What makes a minibinder better against this Paenibacillaceae dehydrogenase?

The target is a dehydrogenase from Paenibacillaceae, and the sequence used here may be only one domain of it. The binder is a 66-residue minibinder.

Target sequence: MNPANQMKHSRPYPSARQIRRTCSRELYRARKKLGRYIPQPAVAQAEELYYKKVLLNLTYISEHADNRKVLADWFDENVCGEVAALWEVESDALAKAFRDSFGG
Starting binder: SRRERIRKFLKEVNPDLTEEEIENFIDLFLELRSAWKEEYGGILSDKEIYEKVKGIITFIINLFSQ

Backbone model:
């Protein structure tokens, strides 16, 4: 029987839909910082790719939820190159845009 | 069914989950299993998936909360 420490359980578990929406929002904000036109098919492809990578690494992301620098490093190392290729932008430019918008 | 098996599992391992949390958890559970199979070719057990996602239930997640 678990002790009743429900006050430390202040936030609901995020749904798959919320995670998808967050991934889309983060890529939108990075795209806005880039100031480049990105065709909608490439936007959609990046959103699905990012969501899949987040889903496969959800434990790591959750463990570092309070450390935006670590999460931005993870994006740079694991996501950014593929999204940059889809969007036909420089990977370093996207990494900088992501950190500026994400706060890492 | 797979959903009912997972629901029974979740209620056993964490009785404090609300019905809404259970349904959201089941959806995420199934999506993670599918993504894992596509990426790595293997199938995670119910317990393995639970261990990968259970931390989210107990923490504030800045990435996903606004």
């Amino acid at each position: 029987m678990n002790p009743a420490n429900q006050m430390k359980h202040s936030r609901p578990y995020p749904s798959a839909r919320q995670i998808r929406r967050t991934c889309s929002r983060e890529l939108y904000r990075a795209r806005k910082k880039l100031g480049r036109y990105i065709p909608q098919p490439a936007v959609a492809q990046a959103e699905e790719l990012y969501y899949k990578k987040v889903l496969l690494n959800l434990t790591y992301i959750s463990e570092h939820a309070d450390n935006r620098k670590v999460l931005a490093d993870w994006f740079d190392e694991n996501v950014c190159g593929e999204v940059a290729a889809l969007w036909e932008v420089e990977s370093d430019a996207l990494a900088k845009a992501f950190r500026d918008s994400f706060g890492g | 069914s797979r959903r009912e098996r997972i629901r029974k599992f979740l209620k056993e391992v964490n009785p404090d989950l609300t019905e809404e949390e259970i349904e959201n958890f089941i959806d995420l559970f199934l999506e993670l299993r599918s993504a894992w199979k596509e990426e790595y070719g293997g199938i995670l057990s119910d317990k393995e998936i639970y261990e990968k996602v259970k931390g989210i239930i107990t923490f504030i997640i800045n990435l996903f909360s606004q």

The starting design lays two helices, which I'll call helix 2 and helix 3, against a target surface made of a loop (Arg11 to Ser15) and helical stretches around Ala16 to Arg20, Tyr51 to Thr59 and Ser62 to Glu63. From binder helix 2, Leu28 sits on target Ala16, Ile19 and Leu55, while Leu32, Ala35 and Trp36 cover Leu55 and Leu56. Binder Glu31 pairs with target Arg20 and hydrogen-bonds to Tyr51, and binder Glu38 pairs with target Lys52. Binder helix 3 brings Ile56, Ile57 and Ile61 to the loop, with Ile56 also touching Leu58. Structures and effects alike are a structure prediction model's view of the interface, with no experimental confirmation.

Start with a triple mutant: glutamate 31 to lysine, lysine 52 to arginine and isoleucine 56 to methionine. Scored against the starting design, the verdict is a predicted loss, so the starting design remains the working design. Glu31 had its salt bridge to target Arg20 and its hydrogen bond to Tyr51, Ile56 rested on Pro14 and Leu58, and Lys52 made only light contact near Thr59. The model can't place this mutant reliably, so there are no new contacts to read. A plausible factor is that Lys31 puts a positive charge where Arg20 already supplies one, but the three swaps aren't separated.

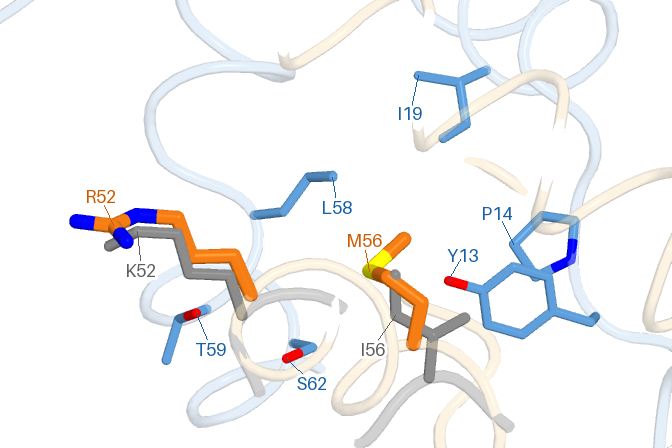
Isoleucine 56 to methionine and lysine 52 to arginine, with the old side chains in gray, the new ones in orange and target residues including Tyr13, Pro14 and Leu58 in blue. The close-ups each come from a single predicted structure, whose polar contacts are dashed; the discussion ignores those that don't recur across predictions.

Next, isoleucine 57 to phenylalanine with asparagine 62 to glutamate. This mutant is modelled as associating with the target about as readily as the working design, which stays put. Ile57 lies against target Tyr13; Phe57 only grazes Arg11, Tyr13 and Pro14. Asn62 gives up a hydrogen bond to target Asp66, and Glu62 has just loose contact with Ala65 and Arg68. Phenylalanine keeps position 57 hydrophobic, which may be why so little changes.

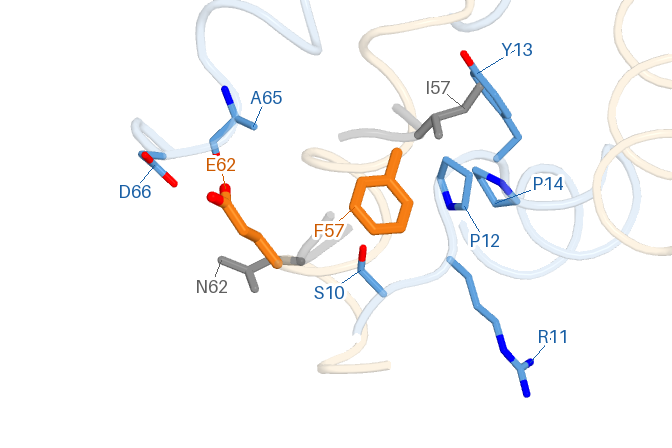
Isoleucine 57 to phenylalanine and asparagine 62 to glutamate, with the old binder laid onto the new pose and target residues including Tyr13, Pro14 and Asp66 drawn.

Now glutamate 31 to aspartate plus serine 34 to lysine. The pair is annotated as affinity-enhancing, a plain predicted gain, and becomes the working design. Asp31 is the shorter acid: it no longer shows the salt bridge to target Arg20, but it keeps both the hydrogen bond and the packing to Tyr51. Residue 34 has no lasting target contact as serine or as lysine. Elsewhere, binder Ile60 now meets Pro14 and Ile61 meets Pro12. Holding on to an acid beside Tyr51 probably matters more than the lost charge pair, though the two swaps came together.

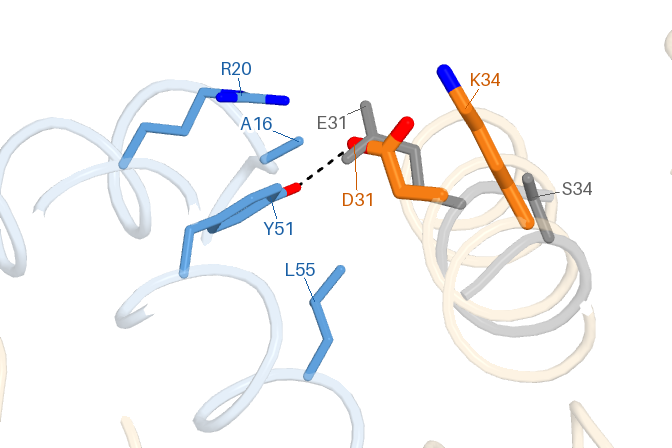
Glutamate 31 to aspartate and serine 34 to lysine, with target Ala16, Arg20, Tyr51 and Leu55 drawn.

On that background, try asparagine 24 to valine and asparagine 62 to proline. The affinity they confer is predicted to trail that of the working design, so neither is kept. Val24 still touches target Ser15 and adds Tyr13, but Pro62 has no stable contact where Asn62 had hydrogen-bonded to Asp66. The binder also shifts, and Leu17 and Phe25 both come off Tyr13 while Ile61 leaves Pro12. Proline fits poorly inside a helix, which is a likely contributor, but valine 24 can't be cleared on this evidence.

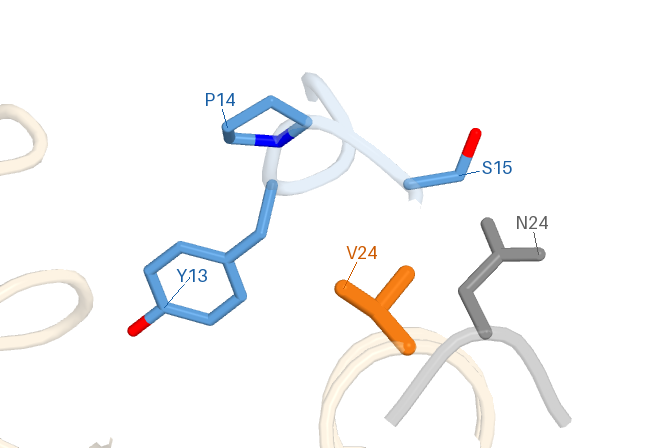
Asparagine 24 to valine, with target Tyr13, Pro14 and Ser15 drawn.

The next mutant has three swaps: leucine 32 to valine, leucine 63 to phenylalanine and phenylalanine 64 to tyrosine. Under them, predicted affinity for the target goes up, a plain gain, and all three are carried forward. Val32 keeps target Leu55 but lets go of Leu56. At the end of helix 3, Leu63 had only light contacts; Phe63 now packs against Arg68 and Phe102, and its backbone hydrogen-bonds to Arg68. Tyr64 settles on Thr22, where Phe64 had touched it loosely. The larger aromatic surface at position 63 may help, but the gain belongs to the set.

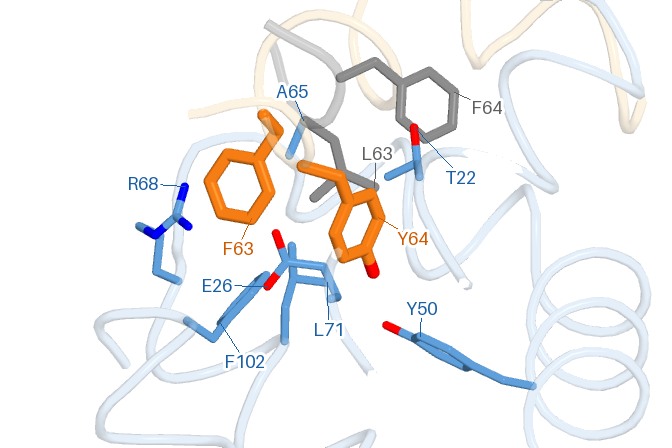
Leucine 63 to phenylalanine and phenylalanine 64 to tyrosine, with target residues including Thr22, Arg68 and Phe102 drawn.

Then asparagine 24 to phenylalanine, isoleucine 56 to alanine and phenylalanine 59 to tyrosine. Scored as a trio, the verdict is a large predicted loss, and the working design stands. Before the swaps, Asn24 sat on target Ser15, Ile56 on Pro14 and Leu58, and Phe59 on Ile61 and Ala65. Afterwards the model has no dependable placement to offer. Alanine at 56 removes much of a hydrophobic side chain from a greasy patch, a reasonable suspect but not an isolated one.

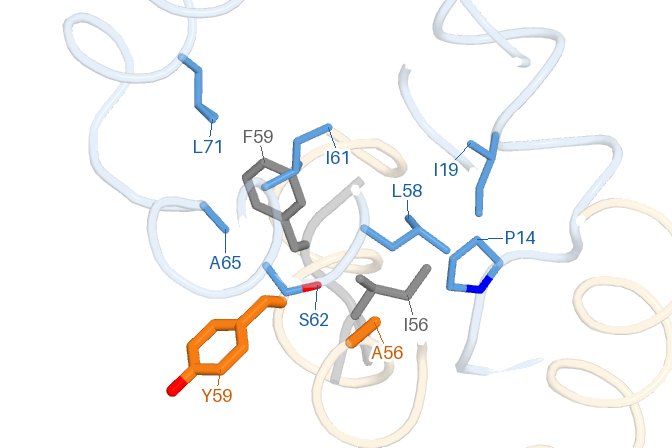
Phenylalanine 59 to tyrosine and isoleucine 56 to alanine, with target residues including Pro14, Leu58, Ile61 and Ala65 drawn.

Take alanine 35 to leucine with lysine 54 to arginine. This mutant is predicted to associate far less readily than the working design, and it is dropped. Leu35 actually reaches more of the target, touching Lys52, Leu55 and Leu56 where Ala35 touched only Leu56. Arg54 loses the faint contact Lys54 had with Tyr13. Meanwhile Asp31 stops packing on Tyr51, and Glu38 loses its salt bridge to Lys52. The bigger leucine may be crowding its neighbours, so that local contact is bought at their expense.

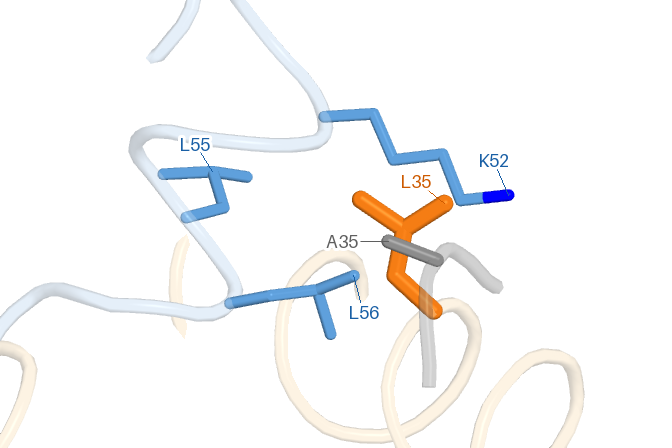
Alanine 35 to leucine, with target Lys52, Leu55 and Leu56 drawn.

Leucine 35 comes back in the next mutant, this time with aspartate 31 to isoleucine. The pair is annotated as strongly affinity-lowering, again only as a prediction, and the working design doesn't change. Asp31 had been hydrogen-bonded to target Tyr51 and packed on it, and Ala35 had been on Leu56. With both replaced, no trustworthy pose comes out. Isoleucine can't make a side-chain hydrogen bond to Tyr51, which fits the result, but leucine 35 is present too.

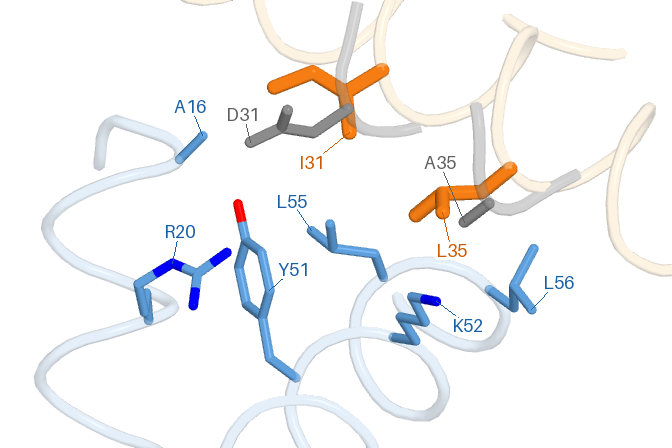
Aspartate 31 to isoleucine and alanine 35 to leucine, with target residues including Arg20, Tyr51, Leu55 and Leu56 drawn.

Next come glutamate 39 to phenylalanine, lysine 54 to valine and isoleucine 56 to leucine. The affinity this trio confers is predicted to trail the working design's by a wide margin, so it goes no further. Glu39 had paired with target Lys52 and covered Leu56; Phe39 spreads over Leu49, Lys52, Lys53 and Leu56. Val54 gains a firm contact with Tyr13, but Leu56 keeps only a slight touch on Ser62. The pose moves, and the Gly55 backbone loses its hydrogen bond to Ser62. Losing the negative charge may hurt, since binder Lys34 now sits near Lys52 with like charge.

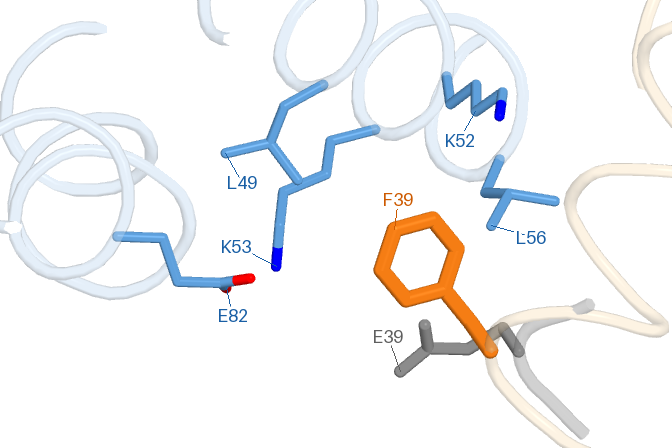
Glutamate 39 to phenylalanine, with target Leu49, Lys52, Lys53, Leu56 and Glu82 drawn.

Consider glutamate 48 to glutamine and valine 53 to threonine. Under these two swaps, predicted affinity goes up by a large margin, and the double mutant becomes the working design. Residue 48 doesn't touch the target before or after, and Thr53 drops the light contact Val53 had with Leu58. What changes is the pose: binder Asn14 now hydrogen-bonds to Tyr13, and Phe59 packs on Thr59 and Glu63. In exchange, Leu28 leaves Ile19, Ile56 leaves Pro14, and the Gly55 backbone loses its hydrogen bond to Ser62. The swapped side chains' own contacts don't explain the size of the gain.

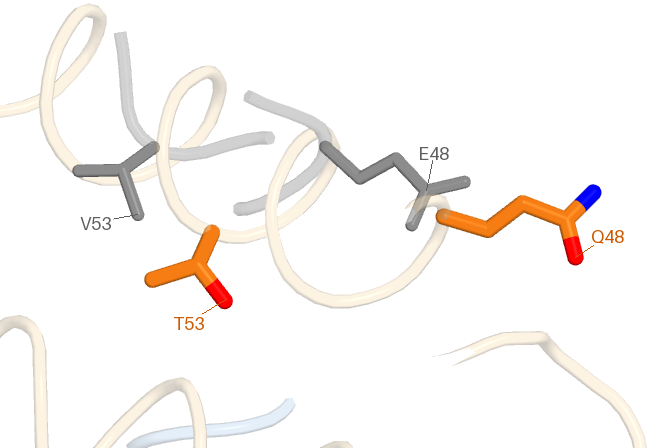
Valine 53 to threonine and glutamate 48 to glutamine, with the old binder laid onto the new pose and no target residue close enough to be drawn.

From here, try valine 32 to tryptophan and tryptophan 36 to tyrosine. Scored together, the verdict is a large predicted loss, and the pair is discarded. Trp32 stays on target Leu55 and adds a side-chain hydrogen bond to that residue's backbone, and Tyr36 still covers Leu56. Asp31 even regains a salt bridge to Arg20, and Phe63 reaches Arg11. But Asn14, Leu17 and Glu21 all lose their contacts with Tyr13. Tryptophan is much larger than valine, so it may push the binder off the loop.

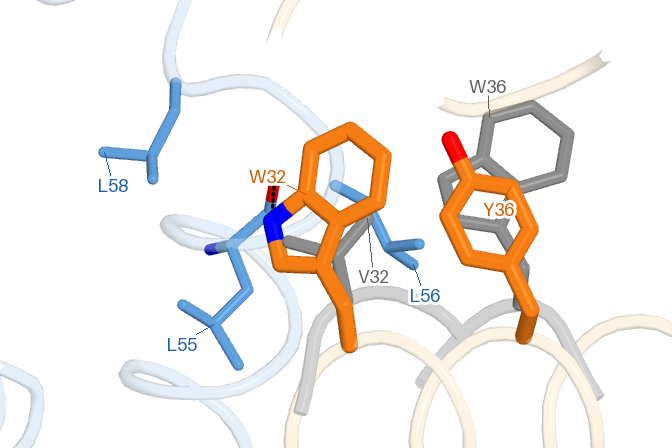
Valine 32 to tryptophan and tryptophan 36 to tyrosine, with target Leu55, Leu56 and Leu58 drawn.

Another trio: glutamate 21 to aspartate, tryptophan 36 to valine and phenylalanine 63 to glutamine. The mutant is modelled as associating about as readily as the working design, which is retained. Asp21 still packs on target Tyr13 but loses the salt bridge Glu21 made to Arg11. Val36 and Gln63 have only weak contact where Trp36 covered Leu56 and Phe63 covered Ser62 and Glu63. Tyr64 also leaves Ser62, while Leu28 picks up Ile19. That one new hydrophobic contact may offset some of the losses, but the contacts alone would suggest a worse result.

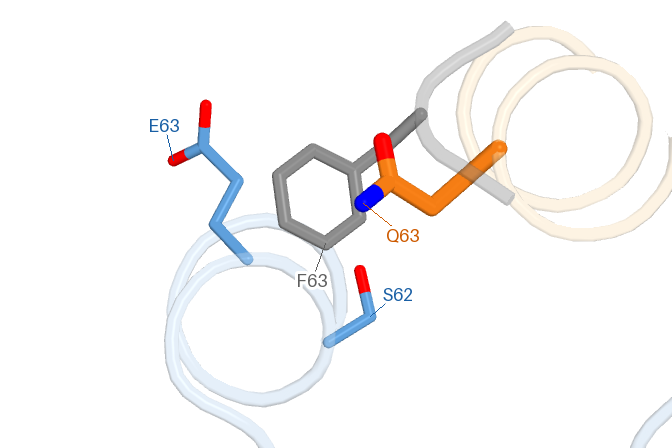
Phenylalanine 63 to glutamine, with target Ser62 and Glu63 drawn.

Now leucine 28 to proline, isoleucine 56 to valine and isoleucine 60 to lysine. The trio is annotated as strongly affinity-lowering in the prediction, and the working design is unchanged. Leu28 had rested on target Ala16 and Leu58, Ile56 on Leu58 and Thr59, and Ile60 on Pro14 and Leu58. The mutant has no pose worth reading. Proline within helix 2 and a charged lysine facing a hydrophobic patch are both plausible causes, and the trial can't divide the blame.

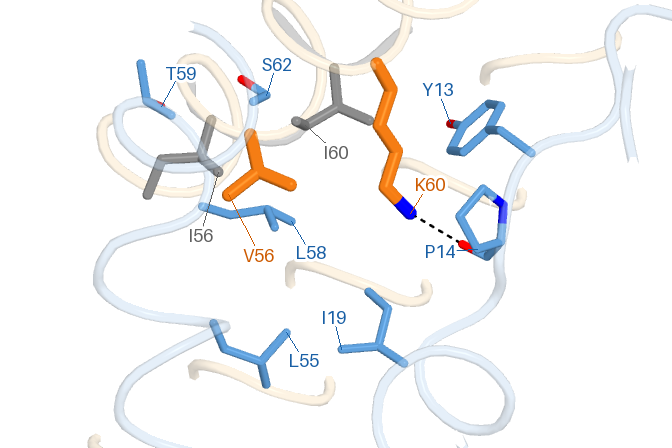
Isoleucine 60 to lysine and isoleucine 56 to valine, with target residues including Pro14, Leu55, Leu58 and Thr59 drawn.

Next, glutamate 21 to aspartate again, with glutamate 38 to lysine and isoleucine 56 to threonine. The affinity they confer is predicted to roughly equal that of the working design, which stays as it is. Asp21 once more keeps target Tyr13 and loses Arg11. Lys38 swaps a salt bridge with Lys52 for mere packing against it, and Thr56 keeps Leu58 but not Thr59. Asn14 loses its hydrogen bond to Tyr13 as well. It is surprising that lysine beside lysine costs so little, and the contacts don't say why.

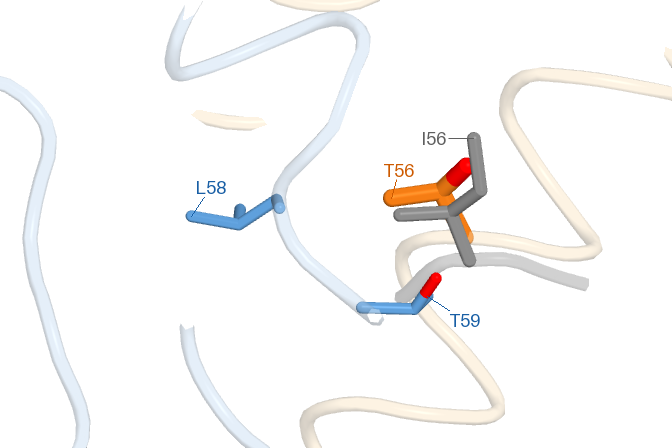
Isoleucine 56 to threonine, with target Leu58 and Thr59 drawn.

Then alanine 35 to proline, phenylalanine 63 to lysine and tyrosine 64 to arginine. Under this trio, predicted affinity goes down sharply, and none of it is kept. Ala35 had sat on target Leu56, Phe63 on Ser62 and Glu63, and Tyr64 on Tyr13, Pro14 and Ser62. The model finds no convincing placement for the mutant. Proline in the middle of helix 2 is a likely problem, and two aromatic side chains disappear at the same time.

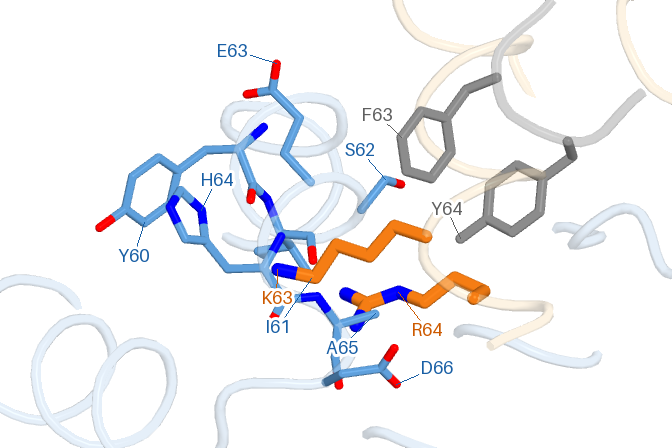
Tyrosine 64 to arginine and phenylalanine 63 to lysine, with the variant laid onto the earlier design's pose and target residues including Ser62, Glu63 and Asp66 drawn.

Consider leucine 17 to tyrosine and aspartate 31 to threonine. Scored as a pair, the verdict is a large predicted loss, so the working design holds. Leu17 had packed on target Tyr13, and Tyr17 finds no lasting partner. Thr31 turns to Ala16 and Leu55, giving up both the hydrogen bond and the packing to Tyr51. The pose shifts, with Asn14 leaving Tyr13, Asn24 leaving Ser15 and Val32 leaving Leu55. Losing the acid at 31 may contribute, but tyrosine 17 could matter just as much.

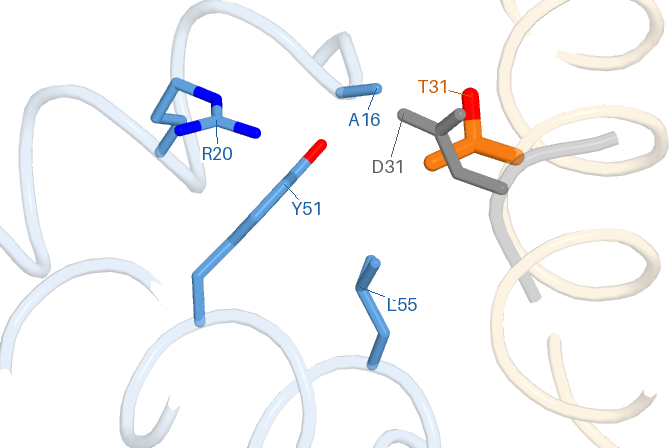
Aspartate 31 to threonine, with target Ala16, Arg20, Tyr51 and Leu55 drawn.

Try threonine 18 to glutamate and phenylalanine 59 to serine. This mutant is predicted to associate about as readily as the working design, and it isn't carried forward. Residue 18 touches nothing stable on the target either way. Ser59 has only a trace of contact with Thr59, where Phe59 packed on Thr59 and Glu63, and Tyr64 leaves Ser62. Binder Ile60 now packs on Thr59, which may partly fill in for the lost ring.

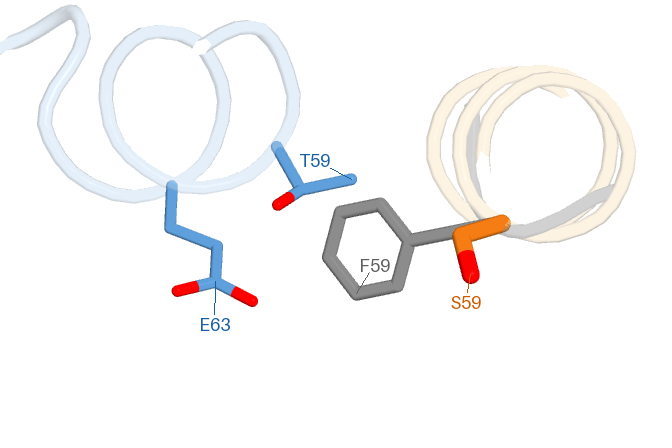
Phenylalanine 59 to serine, with target Thr59 and Glu63 drawn.

And phenylalanine 59 to tyrosine with serine 65 to leucine. The pair is annotated as affinity-preserving, as far as the model can tell, and the working design is kept. Tyr59 holds on to target Thr59 and Glu63 and adds a hydrogen bond to Glu63. Leu65 touches Ser10 and Tyr13 only lightly, where Ser65 packed on Tyr13. Asn14 loses its hydrogen bond to Tyr13, and Tyr64 leaves Ser62. The new polar contact may simply be cancelled by those losses.

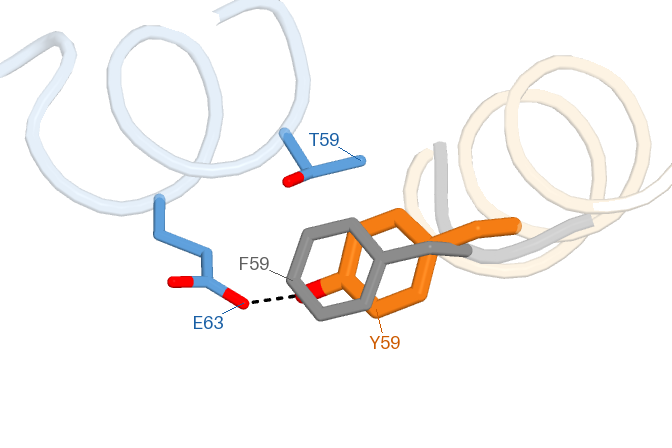
Phenylalanine 59 to tyrosine, with target Thr59 and Glu63 drawn.

The overall best is therefore the double mutant with glutamine 48 and threonine 53, built on aspartate 31, lysine 34, valine 32, phenylalanine 63 and tyrosine 64. It is predicted to be far better than the starting design, with a confidently modelled interface.

Best design: SRRERIRKFLKEVNPDLTEEEIENFIDLFLDVRKAWKEEYGGILSDKQIYEKTKGIITFIINFYSQ

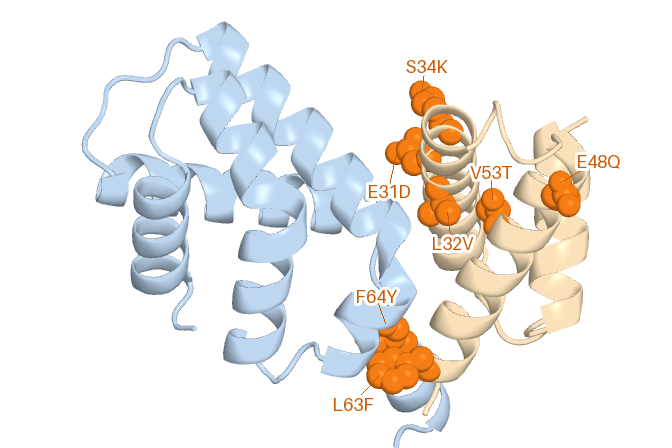
The whole final complex, with the target in pale blue, the binder in pale orange and the side chains that differ from the start as orange spheres.

So what does this target want from a binder? The predictions favor a hydrophobic core from helix 2, with Leu28 on target Ala16 and Leu58, and a modest side chain at 32 against Leu55. Valine there is part of a gain, while tryptophan is part of a large loss. Keep position 35 small: leucine appears in two heavily losing mutants and proline in one, though never alone. Trp36 covers Leu56, but valine is tolerated there in one combination.

Position 31 wants an acid beside target Tyr51. Aspartate is in a winning pair, while lysine, isoleucine and threonine all appear in losing mutants, each with other swaps. Glu38 and Glu39 suit the area around Lys52, but the case for charge is weaker: lysine 38 is tolerated in a trio, and phenylalanine 39 fails only in company.

Around target Tyr13, Leu17 and Phe25 supply hydrophobic contact, and Glu21 can be shortened to aspartate without a clear predicted cost. Asn24 is the safer choice, since valine and phenylalanine occur only in losing sets. On helix 3, Ile60 should probably stay hydrophobic against Pro14 and Leu58. Position 56 is less strict, as threonine passes in one trio. Position 59 accepts phenylalanine, tyrosine or serine in the final background, and Phe63 and Tyr64 add useful aromatic surface, although glutamine 63 is tolerated.

Avoid proline within these helices, and be wary of judging a swap by its own new contacts. Leucine 35, phenylalanine 39 and tryptophan 32 all gain some and still sit in mutants predicted to be far worse, while the largest predicted gain comes from two positions that barely meet the target at all.